Editing a nanobody against an Aeropyrum camini thioredoxin

The target is the thiol-disulfide isomerase and thioredoxin of Aeropyrum camini: MDGRMTKIVTAKDVKDVLRELDSSKKVVIDFWSPYCKPCEIIDKILLQLIESGECKDMTIIKVNAVETPEAILTFSVLGLPTLILYEDGKEKARFYGAKDVEEIKEMLKC

The starting binder is a nanobody: EVQLVESGGGLVQAGGSLRLSCVASGITIDGDLVAWYRQPPGNERDWVATIAGDDIRYADSVKGRFTVSRDNAKNTLYLQMNSLEPEDTATYYCWDLNEPIWGQGTLVTVSS

In silico complex, binder last:
Amino acid sequence: MDGRMTKIVTAKDVKDVLRELDSSKKVVIDFWSPYCKPCEIIDKILLQLIESGECKDMTIIKVNAVETPEAILTFSVLGLPTLILYEDGKEKARFYGAKDVEEIKEMLKC
Amino acid sequence: EVQLVESGGGLVQAGGSLRLSCVASGITIDGDLVAWYRQPPGNERDWVATIAGDDIRYADSVKGRFTVSRDNAKNTLYLQMNSLEPEDTATYYCWDLNEPIWGQGTLVTVSS
């Protein structure tokens, strides 16, 4: 596999997220929790888009809001699920709530 | 209408205790990720504690002094604050992250 595949990273703290924003060209921050049923739908769609090859050359950073509650404040997240797209260290889009596969593809520019 | 209403704030001397309440209406908070945050005067909000199911987490600054509990029959979250210090002075908010709503906040003032 080449080195341009989409990767999934689990953040352990806010510093992990900030580091990735500085080092990667396209980053999607996925705010979720195990107590959030719509989060399960979003995460399944993301995985399907990655495995199918429809969404490439990005880093997906999963942030568990139970484990990393400070990140909620740092990124001004209002609720779960929230996806935030960064390109070249700049926020380009964010979505809250349940989304279908076409909405996610459009947001991520797949 | 969905609301979270905080109460129980007030003036207390250092070393004292207060119990804050967060009453939800229009939603059920059982099973949600709900958190206490606080905003000291003139400063940014700080995370205090989170409860999600049986998972309860505390900021280091309050660990051992503050306790979160939930009464699902009353749809209410509590924050028991013991051994209060002037640095605990803040407006305290509860926040349901599953239903992105904030309460109006309740002011706690701890005098030295």
């Amino acid at each position: 596999m080449d080195g341009r595949m989409t990767k999934i990273v689990t953040a352990k703290d806010v510093k992990d997220v900030l580091r990735e924003l500085d080092s990667s060209k396209k980053v999607v921050i996925d705010f979720w929790s195990p107590y959030c049923k719509p989060c399960e739908i979003i995460d399944k769609i993301l995985l399907q888009l990655i495995e199918s090859g429809e969404c490439k050359d990005m880093t997906i950073i999963k942030v568990n809001a139970v484990e990393t509650p400070e990140a909620i404040l740092t990124f001004s997240v209002l609720g779960l699920p929230t996806l935030i797209l960064y390109e070249d260290g700049k926020e380009k889009a964010r979505f809250y709530g349940a989304k279908d596969v076409e909405e996610i593809k459009e947001m991520l520019k797949c | 209408e969905v609301q979270l209403v905080e109460s129980g704030g007030g003036l207390v001397q250092a070393g004292g205790s207060l119990r804050l309440s967060c009453v939800a209406s229009g939603i059920t908070i059982d099973g949600d990720l709900v958190a206490w945050y606080r905003q000291p005067p003139g400063n940014e909000r700080d995370w205090v504690a989170t409860i999600a199911g049986d998972d309860i987490r505390y900021a280091d600054s309050v660990k051992g002094r503050f306790t979160v509990s939930r009464d699902n029959a009353k749809n209410t979250l509590y924050l028991q604050m013991n051994s209060l210090e002037p640095e605990d002075t803040a407006t305290y908010y509860c926040w349901d992250l599953n239903e992105p709503i904030w309460g109006q906040g309740t002011l706690v003032t701890v005098s030295s």

Numbering is sequential along each chain. The nanobody's CDR2 lies against target Tyr35, Val66 and Glu67, CDR1 against Ala65 and Val66, and CDR3 against Tyr35, Leu78, Leu80 and Tyr96. Its framework covers helical target residues Pro69, Glu70 and Leu73.

All structures and binding outcomes here are computed, not measured. Each design is compared with the reference, the best design so far. Edited residues are always the binder's, and the partners they contact are the target's.

1. p.Leu33Phe/p.Asp54Gly. Leu33 in CDR1 rests on target Ala65 and Val66, while Asp54 in CDR2 grazes Tyr35. If these edits are introduced, binding is predicted to weaken. No reliable pose emerges, so explanations are guesses, but a rigid ring may fit less well than leucine.

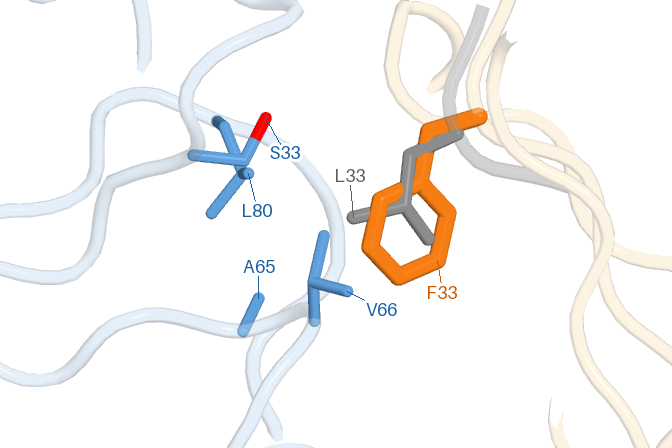
Binder p.Leu33Phe near target Ala65 and Val66, with the old side chain gray, the new one orange and target residues blue. The close-ups each come from a single predicted structure, whose polar contacts are dashed; a bond that most other predictions lack is treated as absent in the text.

2. p.Gly31Arg/p.Ala52Lys/p.Gly53Ala. Both glycines brush target Tyr35, and Ala52 lies against it with a backbone hydrogen bond. Were the binder to take these on, the expected result would be a large loss of binding. The placement is uncertain; two long cationic side chains may crowd the tyrosine.

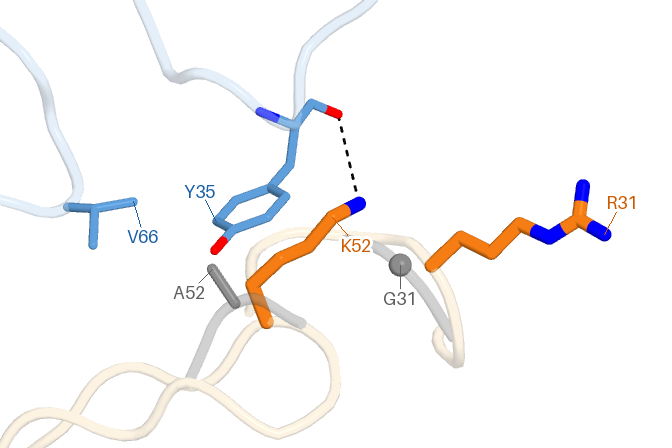
Binder p.Ala52Lys and p.Gly31Arg with target Tyr35 and Val66.

3. p.Gly31Leu/p.Leu97Lys/p.Pro100Asp. Gly31 skims target Tyr35. In CDR3, Leu97 meets Leu80 through both packing and a backbone hydrogen bond, and Pro100 rests on Tyr96. Predicted outcome: a steep loss of affinity. The complex is poorly defined, possibly because charges replace two nonpolar contacts.

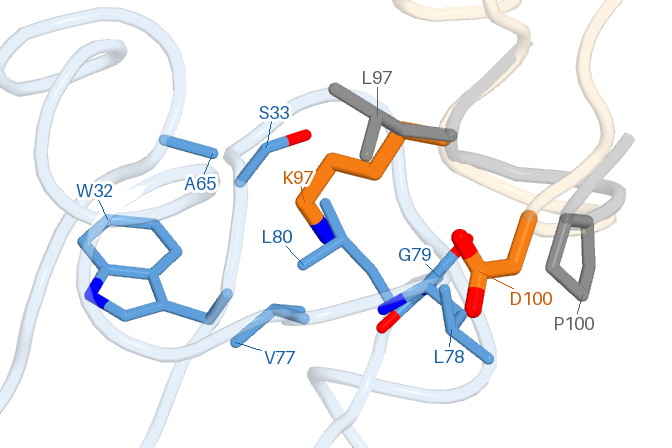
Binder p.Leu97Lys and p.Pro100Asp, overlaid on the reference pose, near target Leu78, Gly79 and Leu80.

4. p.Gly31Ile/p.Trp95Glu/p.Asn98Gln. Gly31 is marginal, but Trp95 packs against target Leu78 and hydrogen-bonds to its backbone, and Asn98 bonds to the Tyr35 backbone. Honestly, this mutant looks like a step backward in the prediction. Without a trustworthy pose, I can only suspect that glutamate dislikes the greasy surroundings or glutamine overreaches.

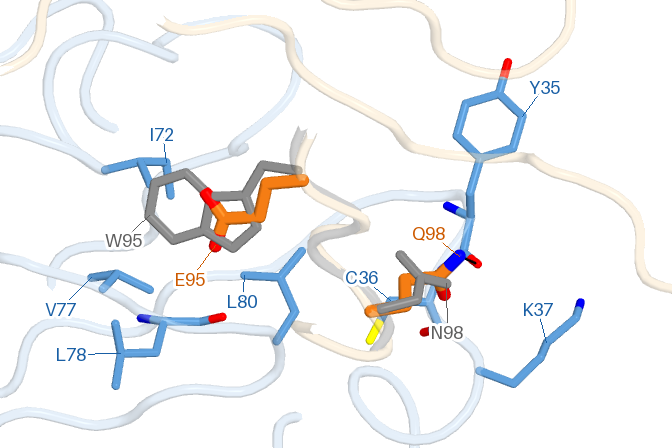
Binder p.Asn98Gln and p.Trp95Glu with target Tyr35, Ile72 and Leu78.

5. p.Thr50Ala/p.Ala52Thr/p.Asn98Tyr. Thr50 in CDR2 hardly reaches target Pro69, while Ala52 and Asn98 both hydrogen-bond to Tyr35. Bottom line: much poorer predicted binding. No clear arrangement is found, and enlarging two neighbors of Tyr35 may be too much.

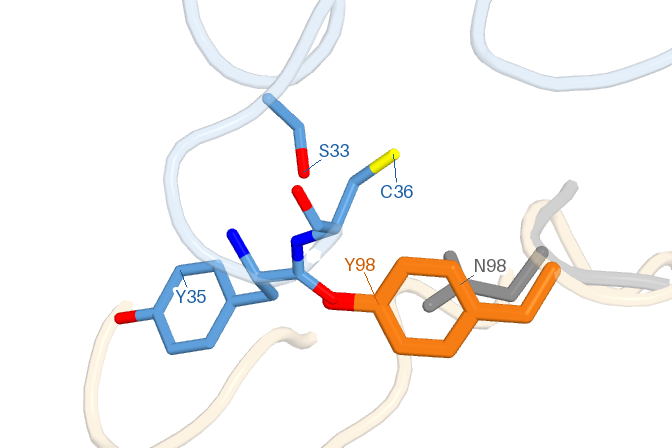
Binder p.Asn98Tyr, overlaid on the reference pose, near target Ser33, Tyr35 and Cys36.

6. p.Leu33Glu/p.Arg57Lys/p.Leu97Asn. The leucines cover target Ala65, Val66 and Leu80, and Arg57 in CDR2 forms a salt bridge with Glu67. With these edits, modelled binding weakens sharply and the docking becomes unreliable. Lysine keeps the charge, so making both leucines polar is my likelier explanation.

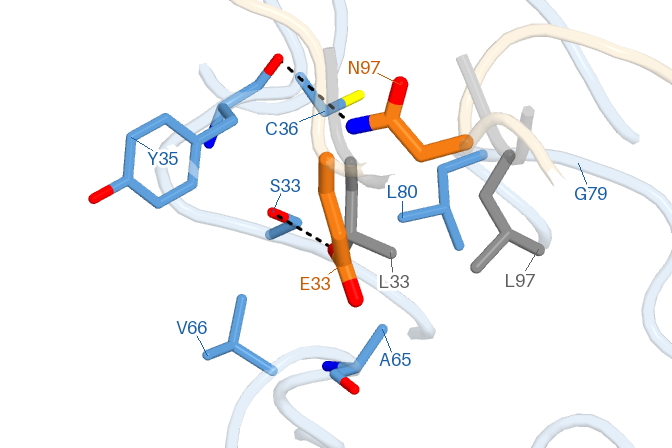
Binder p.Leu33Glu and p.Leu97Asn with target Ala65, Val66 and Leu80.

7. p.Thr50Trp/p.Ala52Tyr/p.Leu97Lys. Thr50 grazes target Pro69, Ala52 sits on Tyr35, and Leu97 on Leu80. Were the binder to adopt these, the result would be a major loss of predicted binding. No pose is convincing; both the bulk in CDR2 and the charge beside Leu80 could hurt.

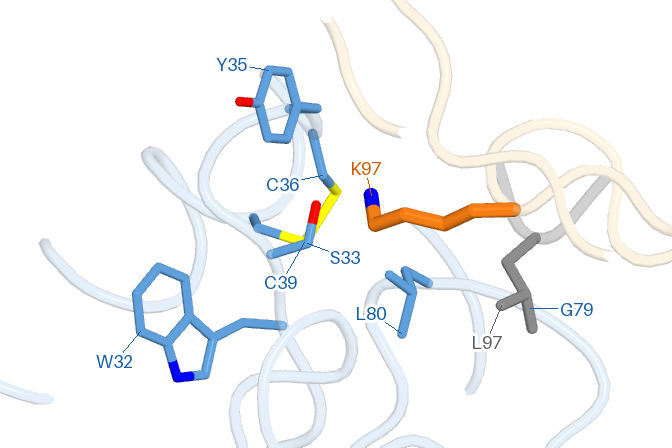
Binder p.Leu97Lys, overlaid on the reference pose, near target Cys36, Gly79 and Leu80.

8. p.Asp55His/p.Arg57Phe/p.Asn98Tyr. Asp55 in CDR2 leans on target Val66, Arg57 pairs with Glu67, and Asn98 bonds to Tyr35. Predicted outcome: a large loss of affinity. The geometry is unresolved, though phenylalanine cannot make a salt bridge and tyrosine is a poor stand-in for a short amide.

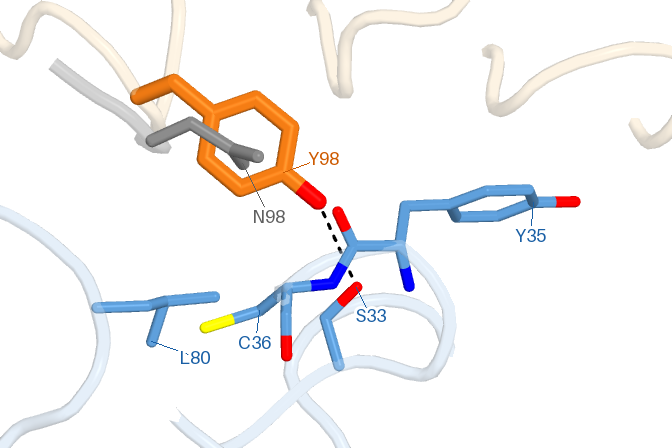
Binder p.Asn98Tyr with target Tyr35, Cys36 and Leu80.

9. p.Asp55Asn/p.Arg57Ile/p.Asn98Met. The same contacts with target Val66, Glu67 and Tyr35 are in play. Honestly, the modelled mutant looks like a step backward, again without a dependable pose. Isoleucine and methionine presumably cannot replace the polar interactions.

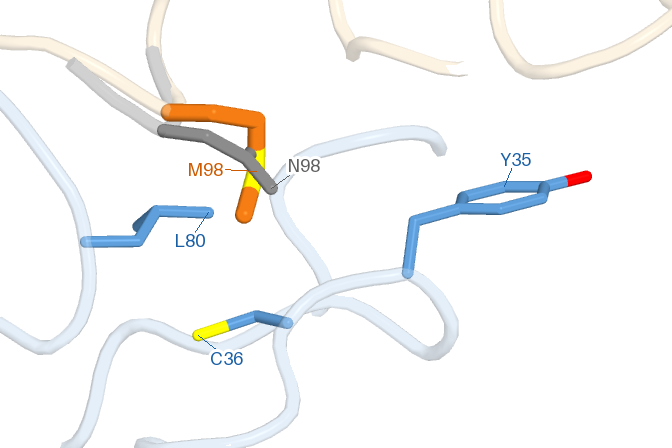
Binder p.Asn98Met beside target Tyr35, Cys36 and Leu80.

10. p.Gly53Glu/p.Asp55Glu/p.Glu99Ile. Gly53 brushes target Tyr35, Asp55 rests on Val66, and Glu99 in CDR3 has no steady partner. Bottom line: improved predicted binding, so this becomes the reference. Glu53 packs against Tyr35, Glu55 hydrogen-bonds to it while keeping Val66, and Ile99 just reaches Leu78. Binder Arg45 and Trp102 gain contact with target Leu73, and binder Arg57 with target Val66, though binder Ala52 and Asn98 lose their hydrogen bonds to Tyr35. The glutamates' reach probably helps, but no edit is isolated.

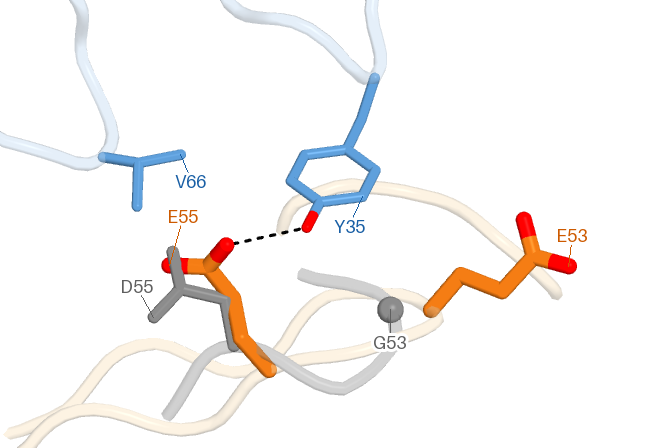
Binder p.Asp55Glu and p.Gly53Glu with target Tyr35 and Val66.

11. p.Trp95Val/p.Leu97Ile/p.Pro100Gly. Trp95 now packs against target Ile72, Leu78 and Leu80 and bonds to the Val77 and Leu78 backbones. Leu97 holds Leu80, and Pro100 touches Tyr96. If these edits go in, binding is predicted to improve, and they carry forward. Val95 has no steady contact, Ile97 keeps the Leu80 packing, and Gly100 skims Leu78 and Gly79. Binder Asn98 regains its Tyr35 bond and takes over the backbone bond to Leu80. A slimmer, more flexible CDR3 may seat itself well enough to offset the lost tryptophan.

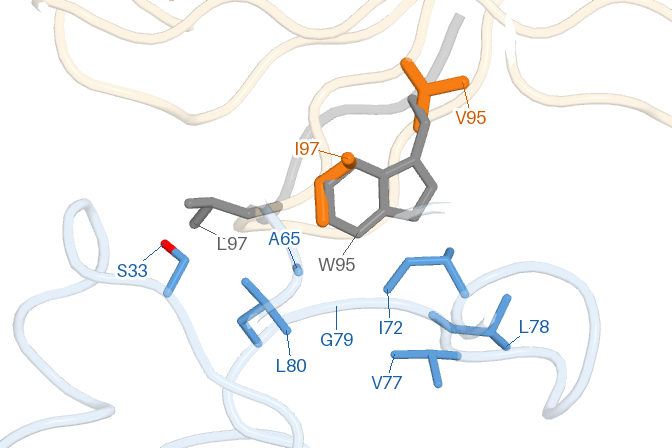
Binder p.Leu97Ile and p.Trp95Val with target Ile72, Leu78 and Leu80.

12. p.Asp54Tyr/p.Arg57Gly. Asp54 lightly touches target Tyr35, while Arg57 covers Val66 and pairs with Glu67. Were the binder to take these on, the expected result would be a heavy loss of binding. The pose is uncertain, but glycine has no side chain for either of arginine's jobs.

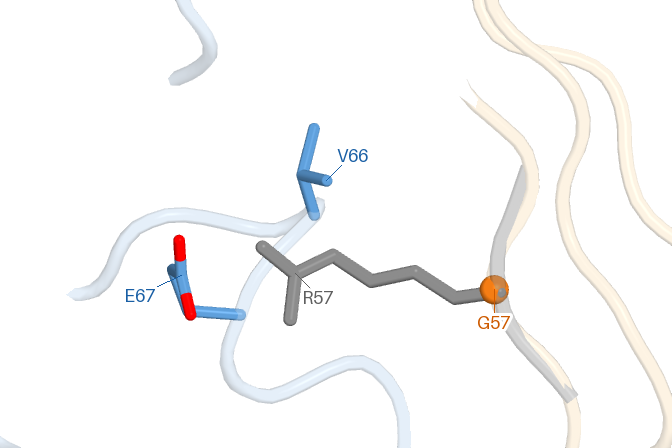
Binder p.Arg57Gly, overlaid on the reference pose, near target Val66 and Glu67.

13. p.Arg57Thr/p.Asn98Tyr. Arg57 engages target Val66 and Glu67, and Asn98 links the Tyr35 and Leu80 backbones. Predicted outcome: a severe loss of affinity. No credible complex forms, perhaps because anchors in two loops are disturbed together.

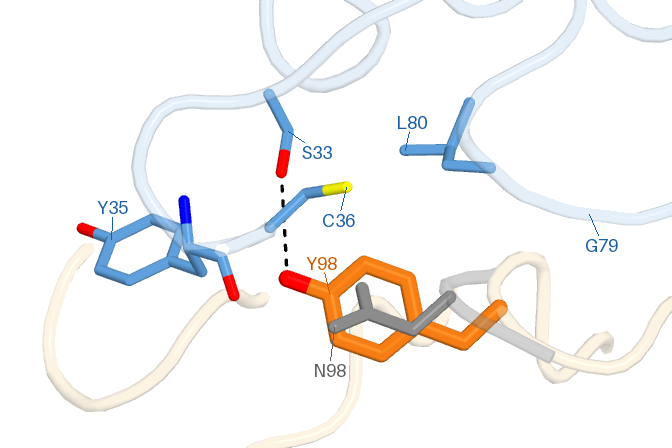
Binder p.Asn98Tyr among target Tyr35, Gly79 and Leu80.

14. p.Asp30Glu/p.Ile99Val. Asp30 in CDR1 has no lasting contact, and Ile99 grazes target Leu78, Gly79 and Tyr96. Honestly, this mutant looks like an improvement in the model, and it is the new reference. Glu30 and Val99 behave like their predecessors, while binder Asp54 gains a hydrogen bond to target Tyr35. The edited residues' own contacts do not explain the gain.

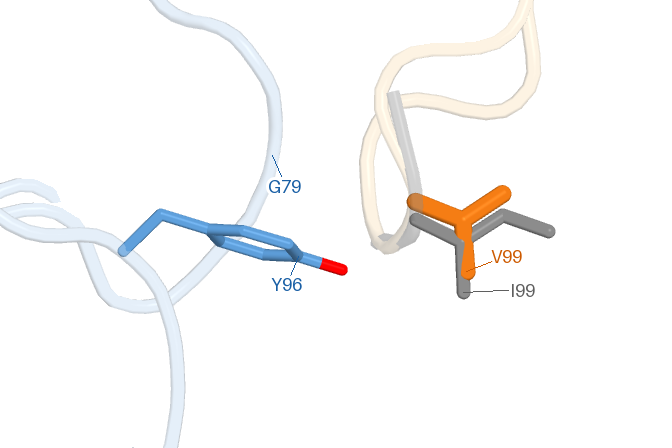
Binder p.Ile99Val with target Gly79 and Tyr96.

15. p.Asp54Glu/p.Ile97Val/p.Asn98Asp. Asp54 packs against and bonds to target Tyr35, Ile97 rests on Leu80, and Asn98 bridges Tyr35 and Leu80. Bottom line: poorer predicted binding. Val97 touches Ile72 as well as Leu80, and binder Arg57 adds packing on target Glu67. However, Glu54 loses Tyr35, and Asp98 keeps only the Leu80 bond. Two lost hydrogen bonds to Tyr35 are the likely cost; aspartate lacks asparagine's side-chain donor.

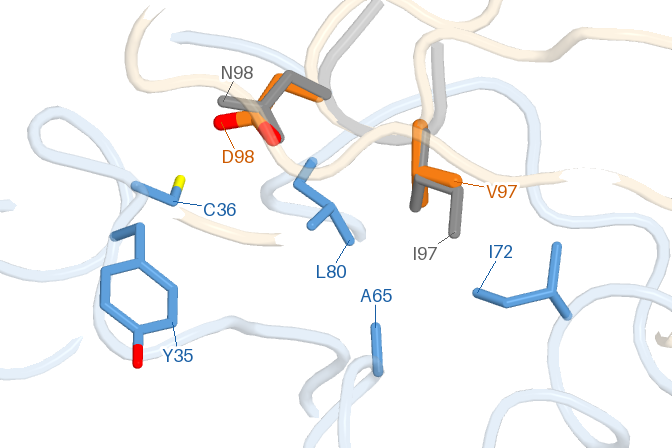
Binder p.Asn98Asp and p.Ile97Val with target Tyr35, Ile72 and Leu80.

16. p.Leu33Met/p.Asn98Met. Leu33 covers target Ala65 and Val66, and Asn98 makes its two hydrogen bonds. If both become methionine, binding is expected to weaken greatly. There is no firm pose to inspect, but losing the amide is a plausible cause.

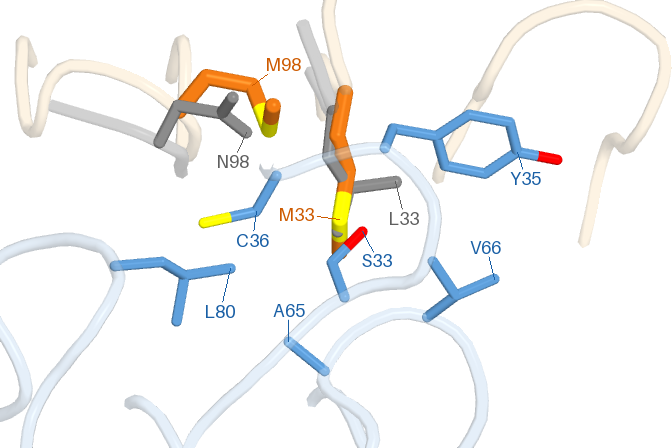
Binder p.Asn98Met and p.Leu33Met with target Tyr35, Ala65 and Val66.

17. p.Leu33Phe/p.Val99Leu/p.Gly100Ser. Leu33 sits on target Ala65 and Val66, while Val99 and Gly100 skim Leu78 and Gly79, with Val99 also near Tyr96. Were the binder to adopt these, the result would be a large predicted loss of binding. Its placement is unclear. All three residues grow, suggesting crowding.

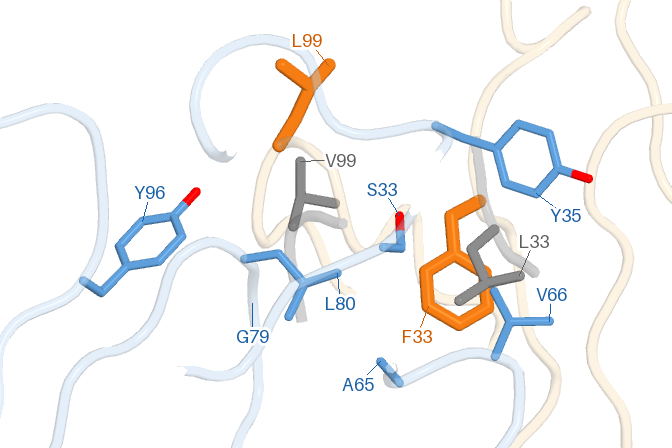
Binder p.Leu33Phe and p.Val99Leu with target Ala65, Val66, Gly79 and Tyr96.

18. p.Gly31Gln/p.Ala52Leu/p.Val99Leu. Gly31 brushes target Tyr35, Ala52 packs against it, and Val99 grazes Leu78, Gly79 and Tyr96. Predicted outcome: a steep loss of affinity. Gln31 makes no steady contact and Leu99 only skims Tyr96. Leu52 spreads over Pro34, Tyr35 and Val66, but binder Asp54 and Glu55 lose their Tyr35 bonds, and Glu55 also leaves Val66. The leucine may wedge CDR2 away, consistent with the other enlargements at 52.

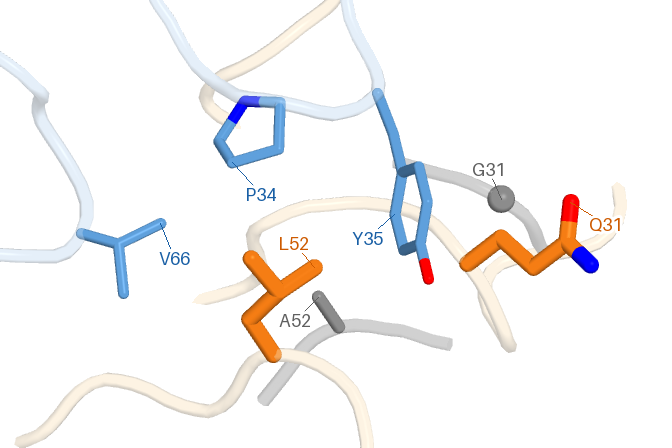
Binder p.Ala52Leu and p.Gly31Gln with target Pro34, Tyr35 and Val66.

19. p.Ile97Val/p.Gly100Ile. Ile97 rests on target Leu80, and Gly100 lies lightly against Leu78 and Gly79. Honestly, this mutant looks like a big step backward in the prediction, with no reliable pose. Val97 retained its packing in design 15, so I suspect the bulk at 100.

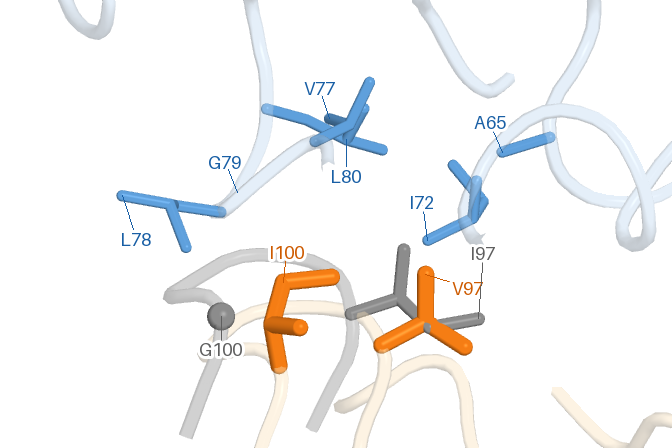
Binder p.Ile97Val and p.Gly100Ile with target Leu78, Gly79 and Leu80.

The overall best is design 14, carrying p.Asp30Glu/p.Gly53Glu/p.Asp55Glu/p.Trp95Val/p.Leu97Ile/p.Glu99Val/p.Pro100Gly. It is predicted to bind far better than the start, with a confidently modelled interface: EVQLVESGGGLVQAGGSLRLSCVASGITIEGDLVAWYRQPPGNERDWVATIAEDEIRYADSVKGRFTVSRDNAKNTLYLQMNSLEPEDTATYYCVDINVGIWGQGTLVTVSS

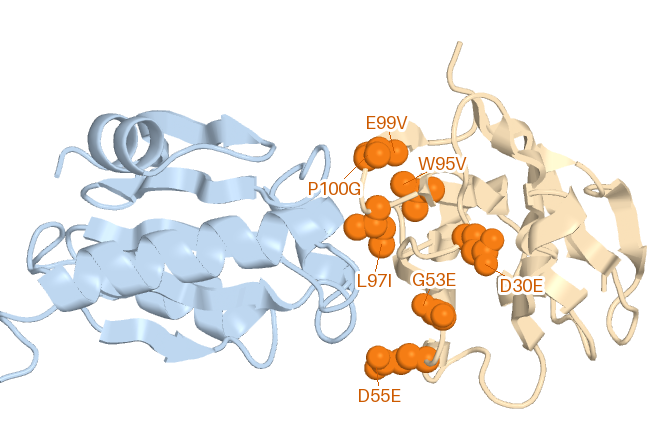
The whole final complex, with the target pale blue, the binder pale orange and changed side chains as orange spheres.

So what does this target want? Edits always came in groups, so individual preferences are inferences. The predictions favor surrounding target Tyr35 with a small binder Ala52, packing from Glu53, and hydrogen bonds from Asp54 and Glu55. They also favor binder Asn98, which ties the target's Tyr35 and Leu80 backbones together; every design replacing it fares worse.

On the nonpolar surface, they favor binder Leu33 against target Ala65 and Val66, and binder Ile97 against target Leu80. Binder Arg57 is worth keeping on target Val66, although its salt bridge is absent from the final model. Framework Tyr37, Arg45, Trp47 and Trp102 cover the target's Pro69, Glu70 and Leu73, and were never varied.

The predictions favor a compact CDR3 with Val95, Val99 and Gly100. They argue against enlarging binder positions 31 and 52, putting polar side chains at 33 or 97, and adding packing at the expense of the hydrogen bonds to target Tyr35.